The starting design was a 90-residue minibinder, and its target came from a putative CheA signal transduction histidine kinase of Trichlorobacter.

Starting design: MEELLKFLESLEKDPNLPDKYKKMAREQRKKAKKLMKEEKKADKKDDKEEKKENKEARKQLYDAMGNLASLLPEEAKRRKKEKGYYYYSN

Target: MDKAAVLDQDYLRVNYHQAGFSYLLPEILALFRRQAAIYLQSIEQHLMQANLHELALEAHTLKGAAGSVGAAALAQIAQHLEETVPDSDIAAVTLLVDSLREITDRTDAAITAELARLAAETDDTLDHI

Folding the sequences together gives this model.
């Protein structure tokens, strides 16, 4: 299950770096970590209120946002949440939401590291000459 | 909200993005600034119903920003198709 990358570097290379969008990555990743926090909080509130239909809608939105930045592990767990709600198994949904929180923390740490690498690259104008 | 405004500003200033992205970014930045003003007014008046409306508007703004950002991978794919696929190899 957790074979998906927390932050897929090949995805970022192909869809951002090779396309000339490297300079936008810091803002996009910062935006996504805020989105992920908002969606996680909303999902947890819906779970506490047993609003499982709304929880699935938020999971669907999180899946799309995570996919757009290569946050594959988040997209995978969001998809599992979305797929599990029709079974109406609140215990299973609760376990997945716990996993979602853990994966969100790992993804946030990976984004912090990636932002640090990107900042070092913009400050580094050293040539190998 | 700072991260949202930075992203929109970067899109507006990009010389290589189609004008439609710049127009979308400009409109969203207007909405964000209007919302910030409404949030300040609601805080001063302690208006609970307006605060609730502003919280929902903020979430919708972040949803729209995510949708706008997701267009960049799609633009990358379109640019590859238009140019034909190039691999640089030695």

The binder rested on a helical surface, mainly through its first and third helices. From the first, Phe7 lay against the target's Glu27, Ile28 and Leu31. From the third, Tyr62 covered target Leu31, Arg34, Gln35 and Ile38, while Leu72, Glu75 and Arg79 joined the loop residue Leu17 around target Phe21.

All structures and binding outcomes here were computed, and none was checked by experiment. Each variant carried replacements in the binder and was compared with the current lead, the best design up to that point.

## Variant 1: A69S, L72F, K77D

In the third helix, Leu72 lay against target Phe21 and Leu24, while Ala69 grazed target Tyr16 and Lys77 grazed Asn15. Taken as a whole, this variant was predicted to bind far less tightly than the starting design. It could not be placed reliably on the target, so no contacts explained the loss.

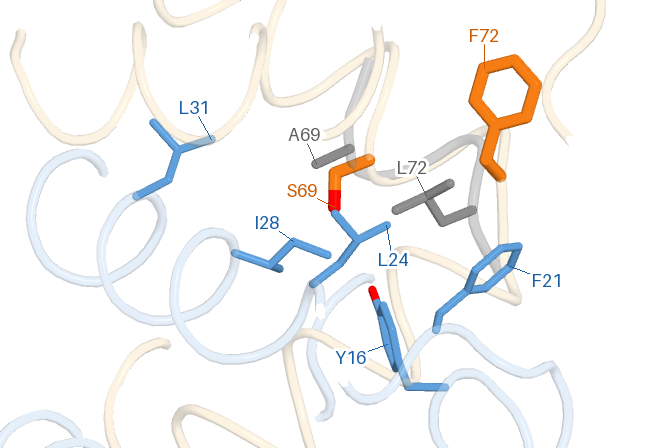
L72F and A69S overlaid on the earlier pose, with old side chains gray, new ones orange, and target Tyr16, Phe21, Leu24, Ile28 and Leu31 blue. Throughout, dashed lines are the polar contacts of just the one model drawn; some don't hold up in repeat predictions, and the text doesn't count them.

## Variant 2: P73V

Pro73, also in the third helix, touched target Asn15 and Tyr16. P73V gave a better predicted binder and became the current lead. Valine kept both contacts and added target Tyr11, while binder Lys59 gained target Ile38, Tyr39 and Ser42. Proline lacks the backbone hydrogen that helices use for bonding, so removing it may have let this helix settle better.

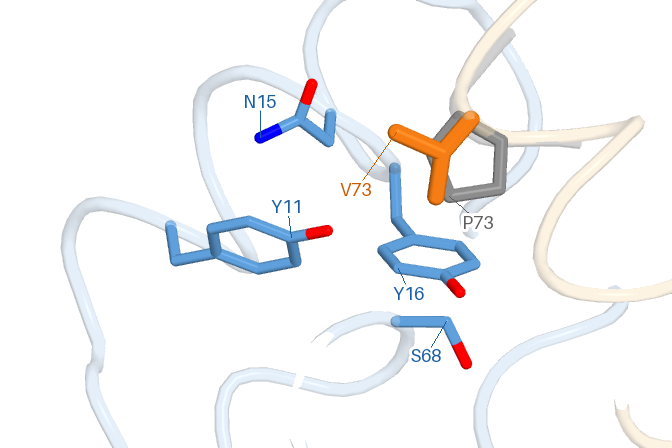
P73V beside target Tyr11, Asn15, Tyr16 and Ser68.

## Variant 3: K59R, M65F

Besides those new contacts, binder Lys59 formed a salt bridge with target Glu58; Met65, on the same helix, touched only target Leu31. The modelled complex held more tightly, and both replacements were carried forward.

Arg59 kept the bridge and target Tyr39 but gave up Ile38 and Ser42. Phe65 spread across target Ile28, Leu31, Phe32 and Gln35, and binder Ser70 gained a hydrogen bond to target Ser68. The ring plausibly filled a hydrophobic hollow, though this pairing could not divide the credit.

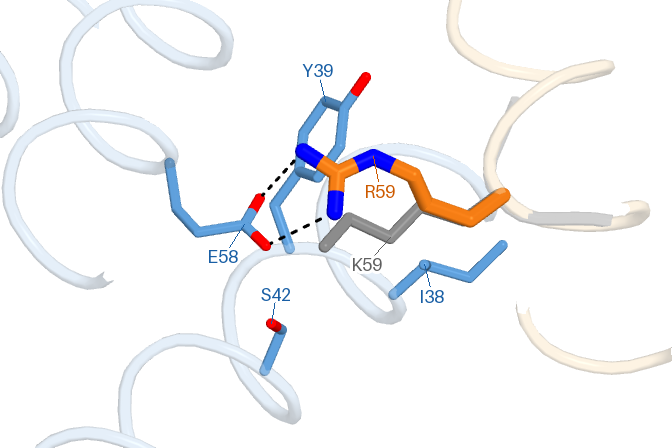
K59R with target Ile38, Tyr39, Ser42 and Glu58.

## Variant 4: F7Y

In the current lead, first-helix Phe7 contacted target Leu24, Glu27, Ile28 and Leu31. With F7Y introduced, the computed verdict was impaired binding. Tyrosine lost target Leu24, and contacts from binder Lys6 and Ser70 also disappeared. Its hydroxyl was perhaps awkward on this largely nonpolar patch.

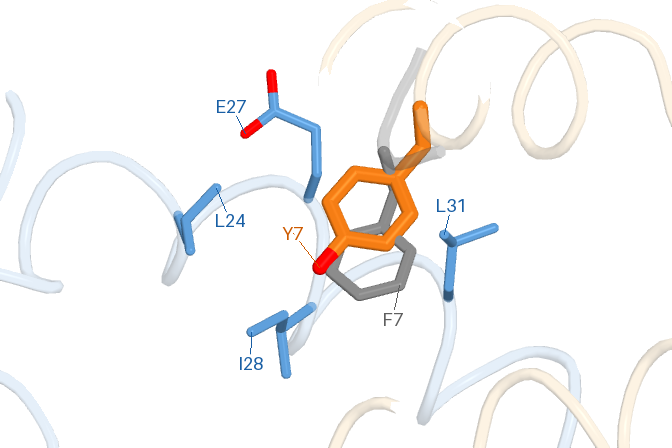
F7Y against target Leu24, Glu27, Ile28 and Leu31.

## Variant 5: D63N, E75K, A76K

Along the third helix, Asp63 hydrogen-bonded to target Tyr39, while Glu75 and Ala76 touched target Phe21 and Asn15, respectively. Together, the replacements seemed strongly unfavorable to predicted binding. No dependable arrangement emerged. Removing two negative charges and adding two positive ones may have mattered, but no single change could be blamed.

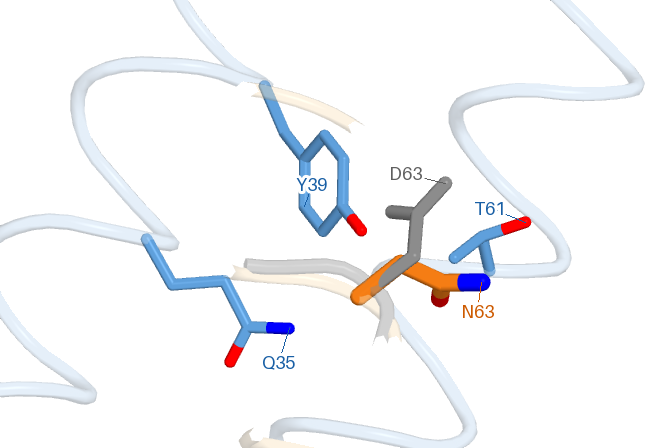
D63N overlaid on the earlier pose, near target Gln35, Tyr39 and Thr61.

## Variant 6: L4M, G66A, Y88P

First-helix Leu4 rested on target Leu31, third-helix Gly66 brushed target Gln35, and the loop residue Tyr88 had no lasting contact. This variant was expected to bind much less tightly than the current lead. Met4 only skimmed Leu31, Ala66 met target Ala65, and Pro88 stayed out of the interface. The added methyl at 66 might have crowded a close approach, although it was never tested alone.

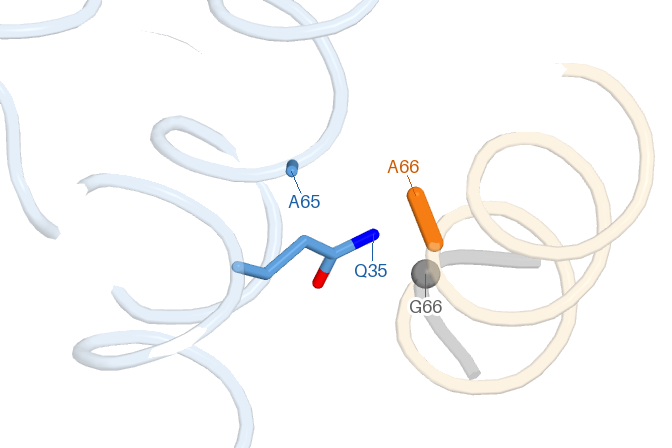
G66A with target Gln35 and Ala65.

## Variant 7: F65L

Binder Phe65 spanned target Ile28, Leu31, Phe32 and Gln35. F65L made a far worse binder in the prediction. Leucine retained only Leu31, much like the original methionine. Being hydrophobic was apparently insufficient here without the ring's reach.

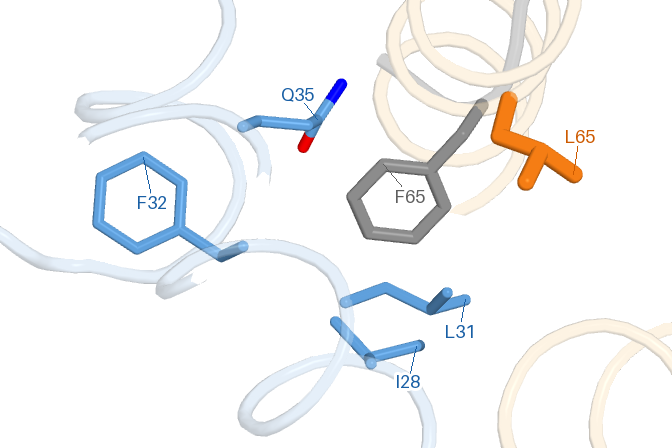
F65L among target Ile28, Leu31, Phe32 and Gln35.

## Variant 8: K55Y

Third-helix Lys55 made glancing contact with target Gln41 and Gln45. The modelled complex held about as tightly with K55Y, and the current lead stayed. Tyrosine merely brushed target Ile38 and Ser42, suggesting a position too peripheral to contribute much.

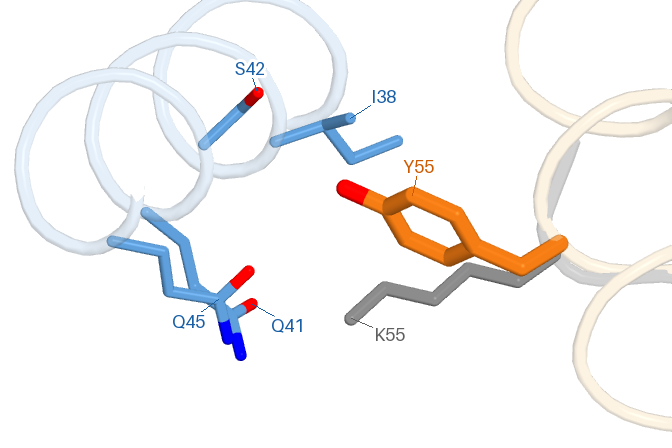
K55Y near target Ile38, Gln41, Ser42 and Gln45.

## Variant 9: L4F, R79H

Binder Leu4 touched target Leu31, while third-helix Arg79 lay on target Phe21 and hydrogen-bonded to the backbone of Ala19. With both replaced, the predicted verdict was severe impairment. The binder's placement was too uncertain to read contacts from. Histidine may have lacked arginine's reach, or phenylalanine may have crowded the first helix.

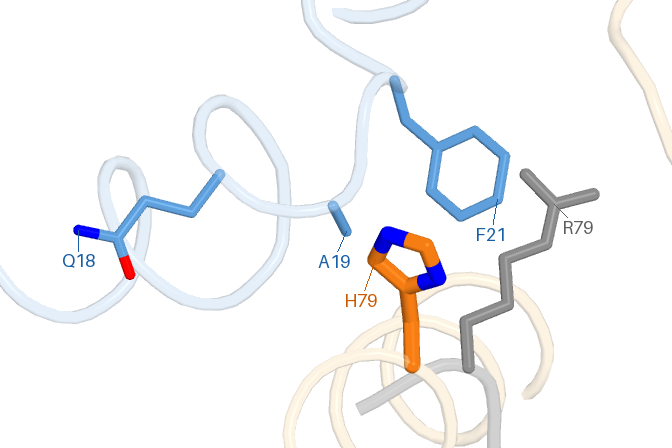
R79H beside target Gln18, Ala19 and Phe21.

## Variant 10: L17M, E75W

The binder's loop Leu17 and third-helix Glu75 both leaned on target Phe21. This pair of replacements appeared highly unfavorable to computed binding. Both new residues still touched Phe21, but binder Phe65, Ser70 and Ala76 lost target Phe32, Ser68 and Asn15, respectively. Extra bulk at one site may have shifted the whole helix.

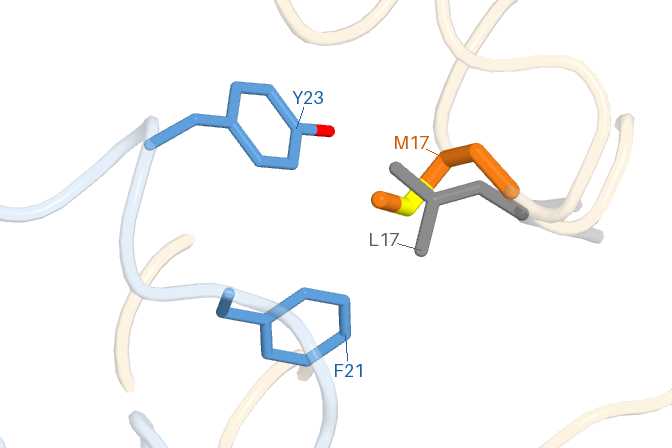
L17M next to target Phe21 and Tyr23.

## Variant 11: S10K

Ser10, in the first helix, scarcely reached target Tyr23, Leu24 and Glu27. Taken alone, S10K was predicted to tighten binding, and it joined the current lead. Lysine lay along all three, forming a salt bridge with Glu27 and a hydrogen bond to the Tyr23 backbone. Its long carbon chain and positive tip probably suited this mixed nonpolar and acidic patch.

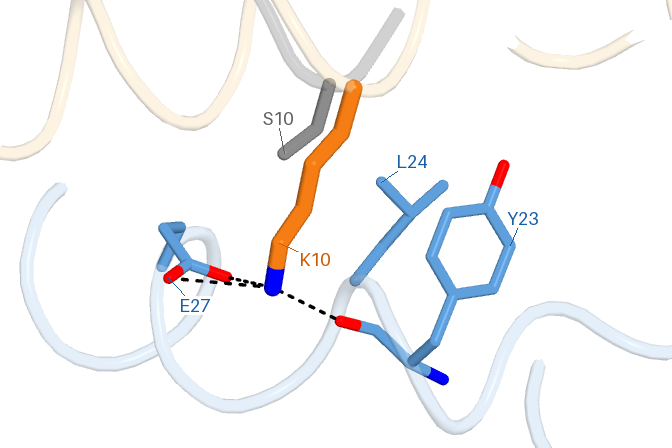
S10K with target Tyr23, Leu24 and Glu27.

## Variant 12: S70K, L72M

On the third helix, Ser70 now only grazed target Ser68, and Leu72 bridged target Phe21 and Leu24. The combination produced a much worse predicted binder. Lys70 reached target Gly64, while Met72 kept Phe21 but lost Leu24. That lost hydrophobic contact was a plausible cause, though this variant alone could not establish it.

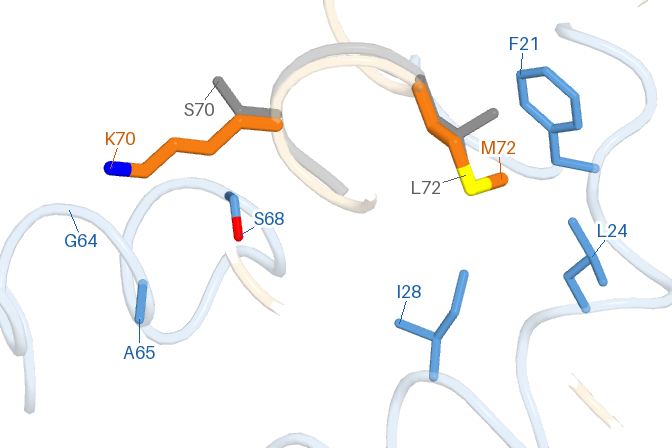
L72M and S70K with target Phe21, Leu24, Gly64 and Ser68.

## Variant 13: A69L

Third-helix Ala69 lightly touched target Tyr16 and Ser68. The A69L complex was computed to hold far less tightly. Leucine pressed against target Ile28 and Ser68, and although some contacts appeared elsewhere, binder Glu3, Lys6 and Lys10 each lost one. The larger side chain may have acted as a wedge, tilting the binder.

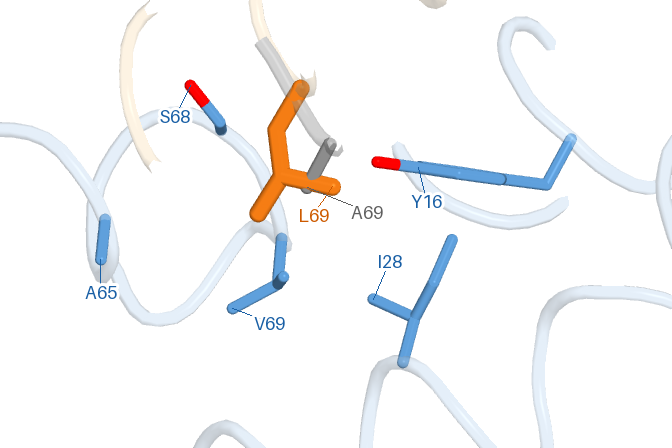
A69L amid target Tyr16, Ile28, Ala65, Ser68 and Val69.

## Variant 14: D14L, L17W, L72Y

The binder's loop Asp14 hydrogen-bonded to target Tyr23, Leu17 touched target Phe21, and Leu72 touched both Phe21 and Leu24. With all three replaced, the forecast was greatly impaired binding. No trustworthy complex resulted. Leucine could not supply aspartate's hydrogen bond, and two large rings might have overcrowded Phe21.

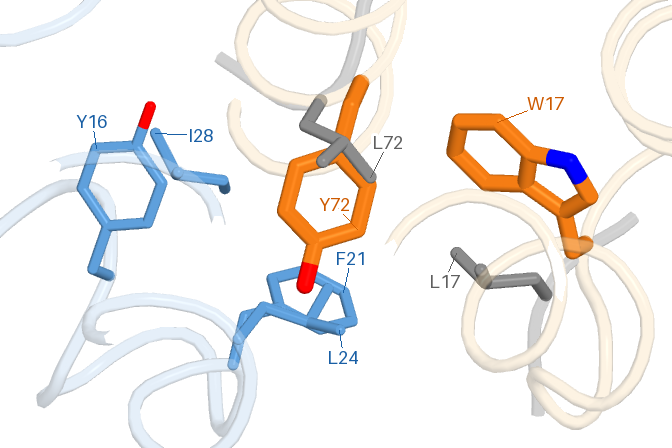
L72Y and L17W near target Tyr16, Phe21, Leu24 and Ile28.

## Variant 15: K80R

Lys80, late in the third helix, just reached target Val14. K80R seemed inconsequential for predicted binding and was not kept. Arginine rested on Val14 and hydrogen-bonded to its backbone and to target Asn15. These additions did not explain the unchanged result; perhaps they merely replaced bonds to water.

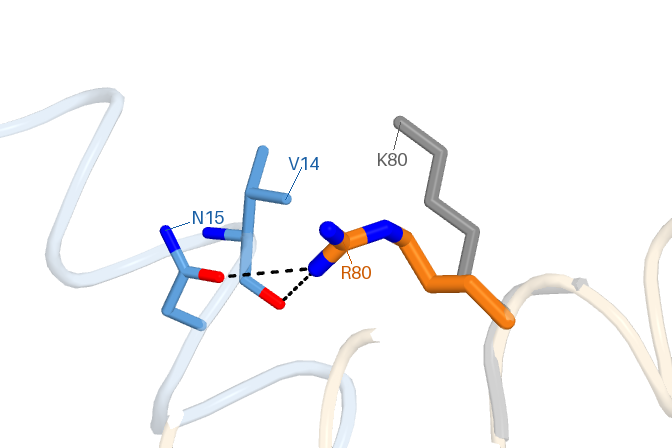
K80R beside target Val14 and Asn15.

## Variant 16: E3P, Y21I, S70K

First-helix Glu3 touched target Leu31 and formed a salt bridge with Arg34. The binder's second-helix Tyr21 had no steady contact, and its Ser70 skimmed target Ser68. Taken together, the replacements were expected to strengthen binding, and all three entered the current lead.

Pro3 kept Leu31 without the bridge, Ile21 remained outside the interface, and Lys70 met target Gly64. Proline is often tolerated near a helix's start, but the contacts did not reveal the source of the gain. The presence of S70K here did cast more suspicion on L72M in the earlier pair.

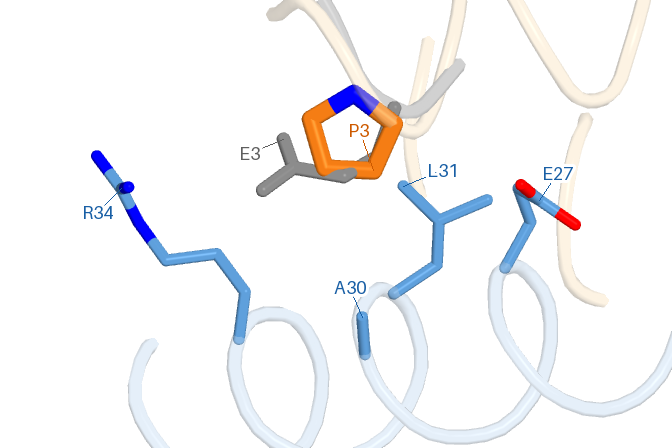
E3P with target Glu27, Ala30, Leu31 and Arg34.

## Variant 17: D63F, V73Y

In the third helix, Asp63 hydrogen-bonded to target Tyr39, and Val73 sat against target Tyr11, Tyr16 and Ser68. The result was a far poorer modelled binder. Phe63 lost the bond and made only faint contacts, Tyr73 lost Tyr16, and binder Arg59, Tyr62 and Lys70 each shed a contact. One or both rings may have kept the helix from seating.

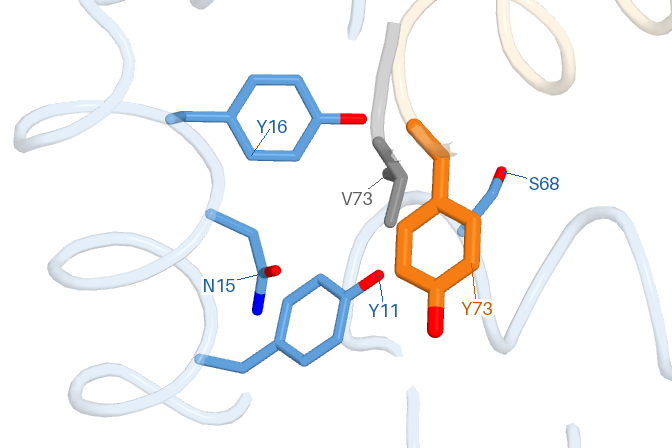
V73Y near target Tyr11, Asn15, Tyr16 and Ser68.

## Variant 18: P3M, Y62N, F65Y

Binder Pro3, Tyr62 and Phe65 all touched target Leu31, with the two rings also covering much of the target helix from Ile28 to Ile38. The new complex was predicted to be much weaker. Met3 added target Glu27 and Ala30, but Asn62 retained only Gln35. Tyr65 hydrogen-bonded to the Ile28 backbone yet packed against Leu31 alone. Reduced aromatic packing was a likely, though unisolated, cause.

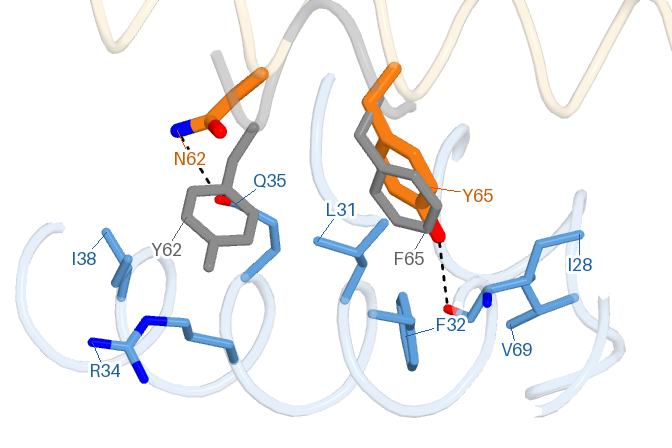
F65Y and Y62N with target Ile28, Leu31, Phe32, Arg34, Gln35 and Ile38.

## Variant 19: F65W

Binder Phe65 still nestled among target Ile28, Leu31, Phe32 and Gln35. Placed in the current lead, F65W seemed very unfavorable to computed binding. Tryptophan gained target Val69 and a hydrogen bond to Gln35 but lost Ile28, while binder Tyr62 lost its hold on Gln35 and Arg59 left target Tyr39. The larger ring probably displaced its neighbors.

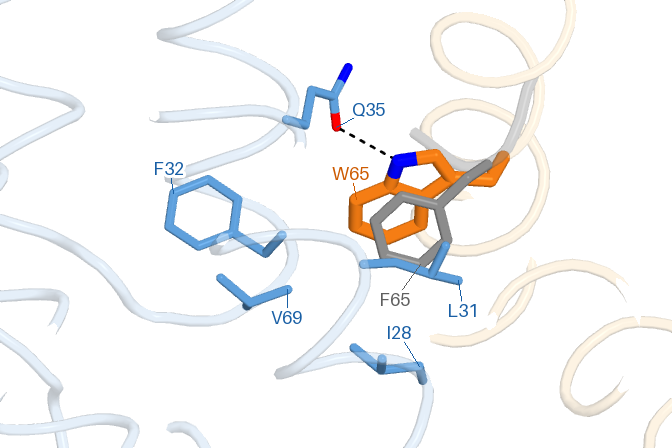
F65W among target Ile28, Leu31, Phe32, Gln35 and Val69.

## The design and its target

The overall best was variant 16, carrying E3P, S10K, Y21I, K59R, M65F, S70K and P73V. It was predicted to bind far better than the starting design, with a confidently modelled interface.

Final design: MEPLLKFLEKLEKDPNLPDKIKKMAREQRKKAKKLMKEEKKADKKDDKEEKKENKEARRQLYDAFGNLAKLLVEEAKRRKKEKGYYYYSN

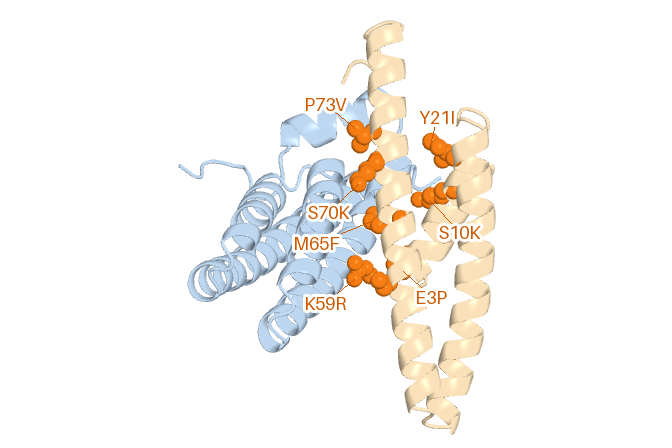
The whole final complex, with the target pale blue, the binder pale orange, and side chains that differ from the start as orange spheres.

The predictions favored an aromatic center of binder Phe7, Tyr62 and Phe65 around target Leu31. Fit mattered: phenylalanine beat both leucine and tryptophan at 65, and beat tyrosine at 7. They also favored lysine at binder position 10, reaching target Glu27, and valine over proline at 73.

Around that center, the best design kept leucines at 17 and 72 against target Phe21, aspartates at 14 and 63 bonding to target tyrosines, and arginines at 59 and 79 reaching target Glu58 and the Ala19 backbone. These positions were changed only in combinations, so their individual needs were less certain.

Extra contacts from binder positions 55 and 80 brought no predicted benefit. Above all, the predictions favored keeping binder position 69 small and avoiding bulk that won a local contact at the expense of those nearby.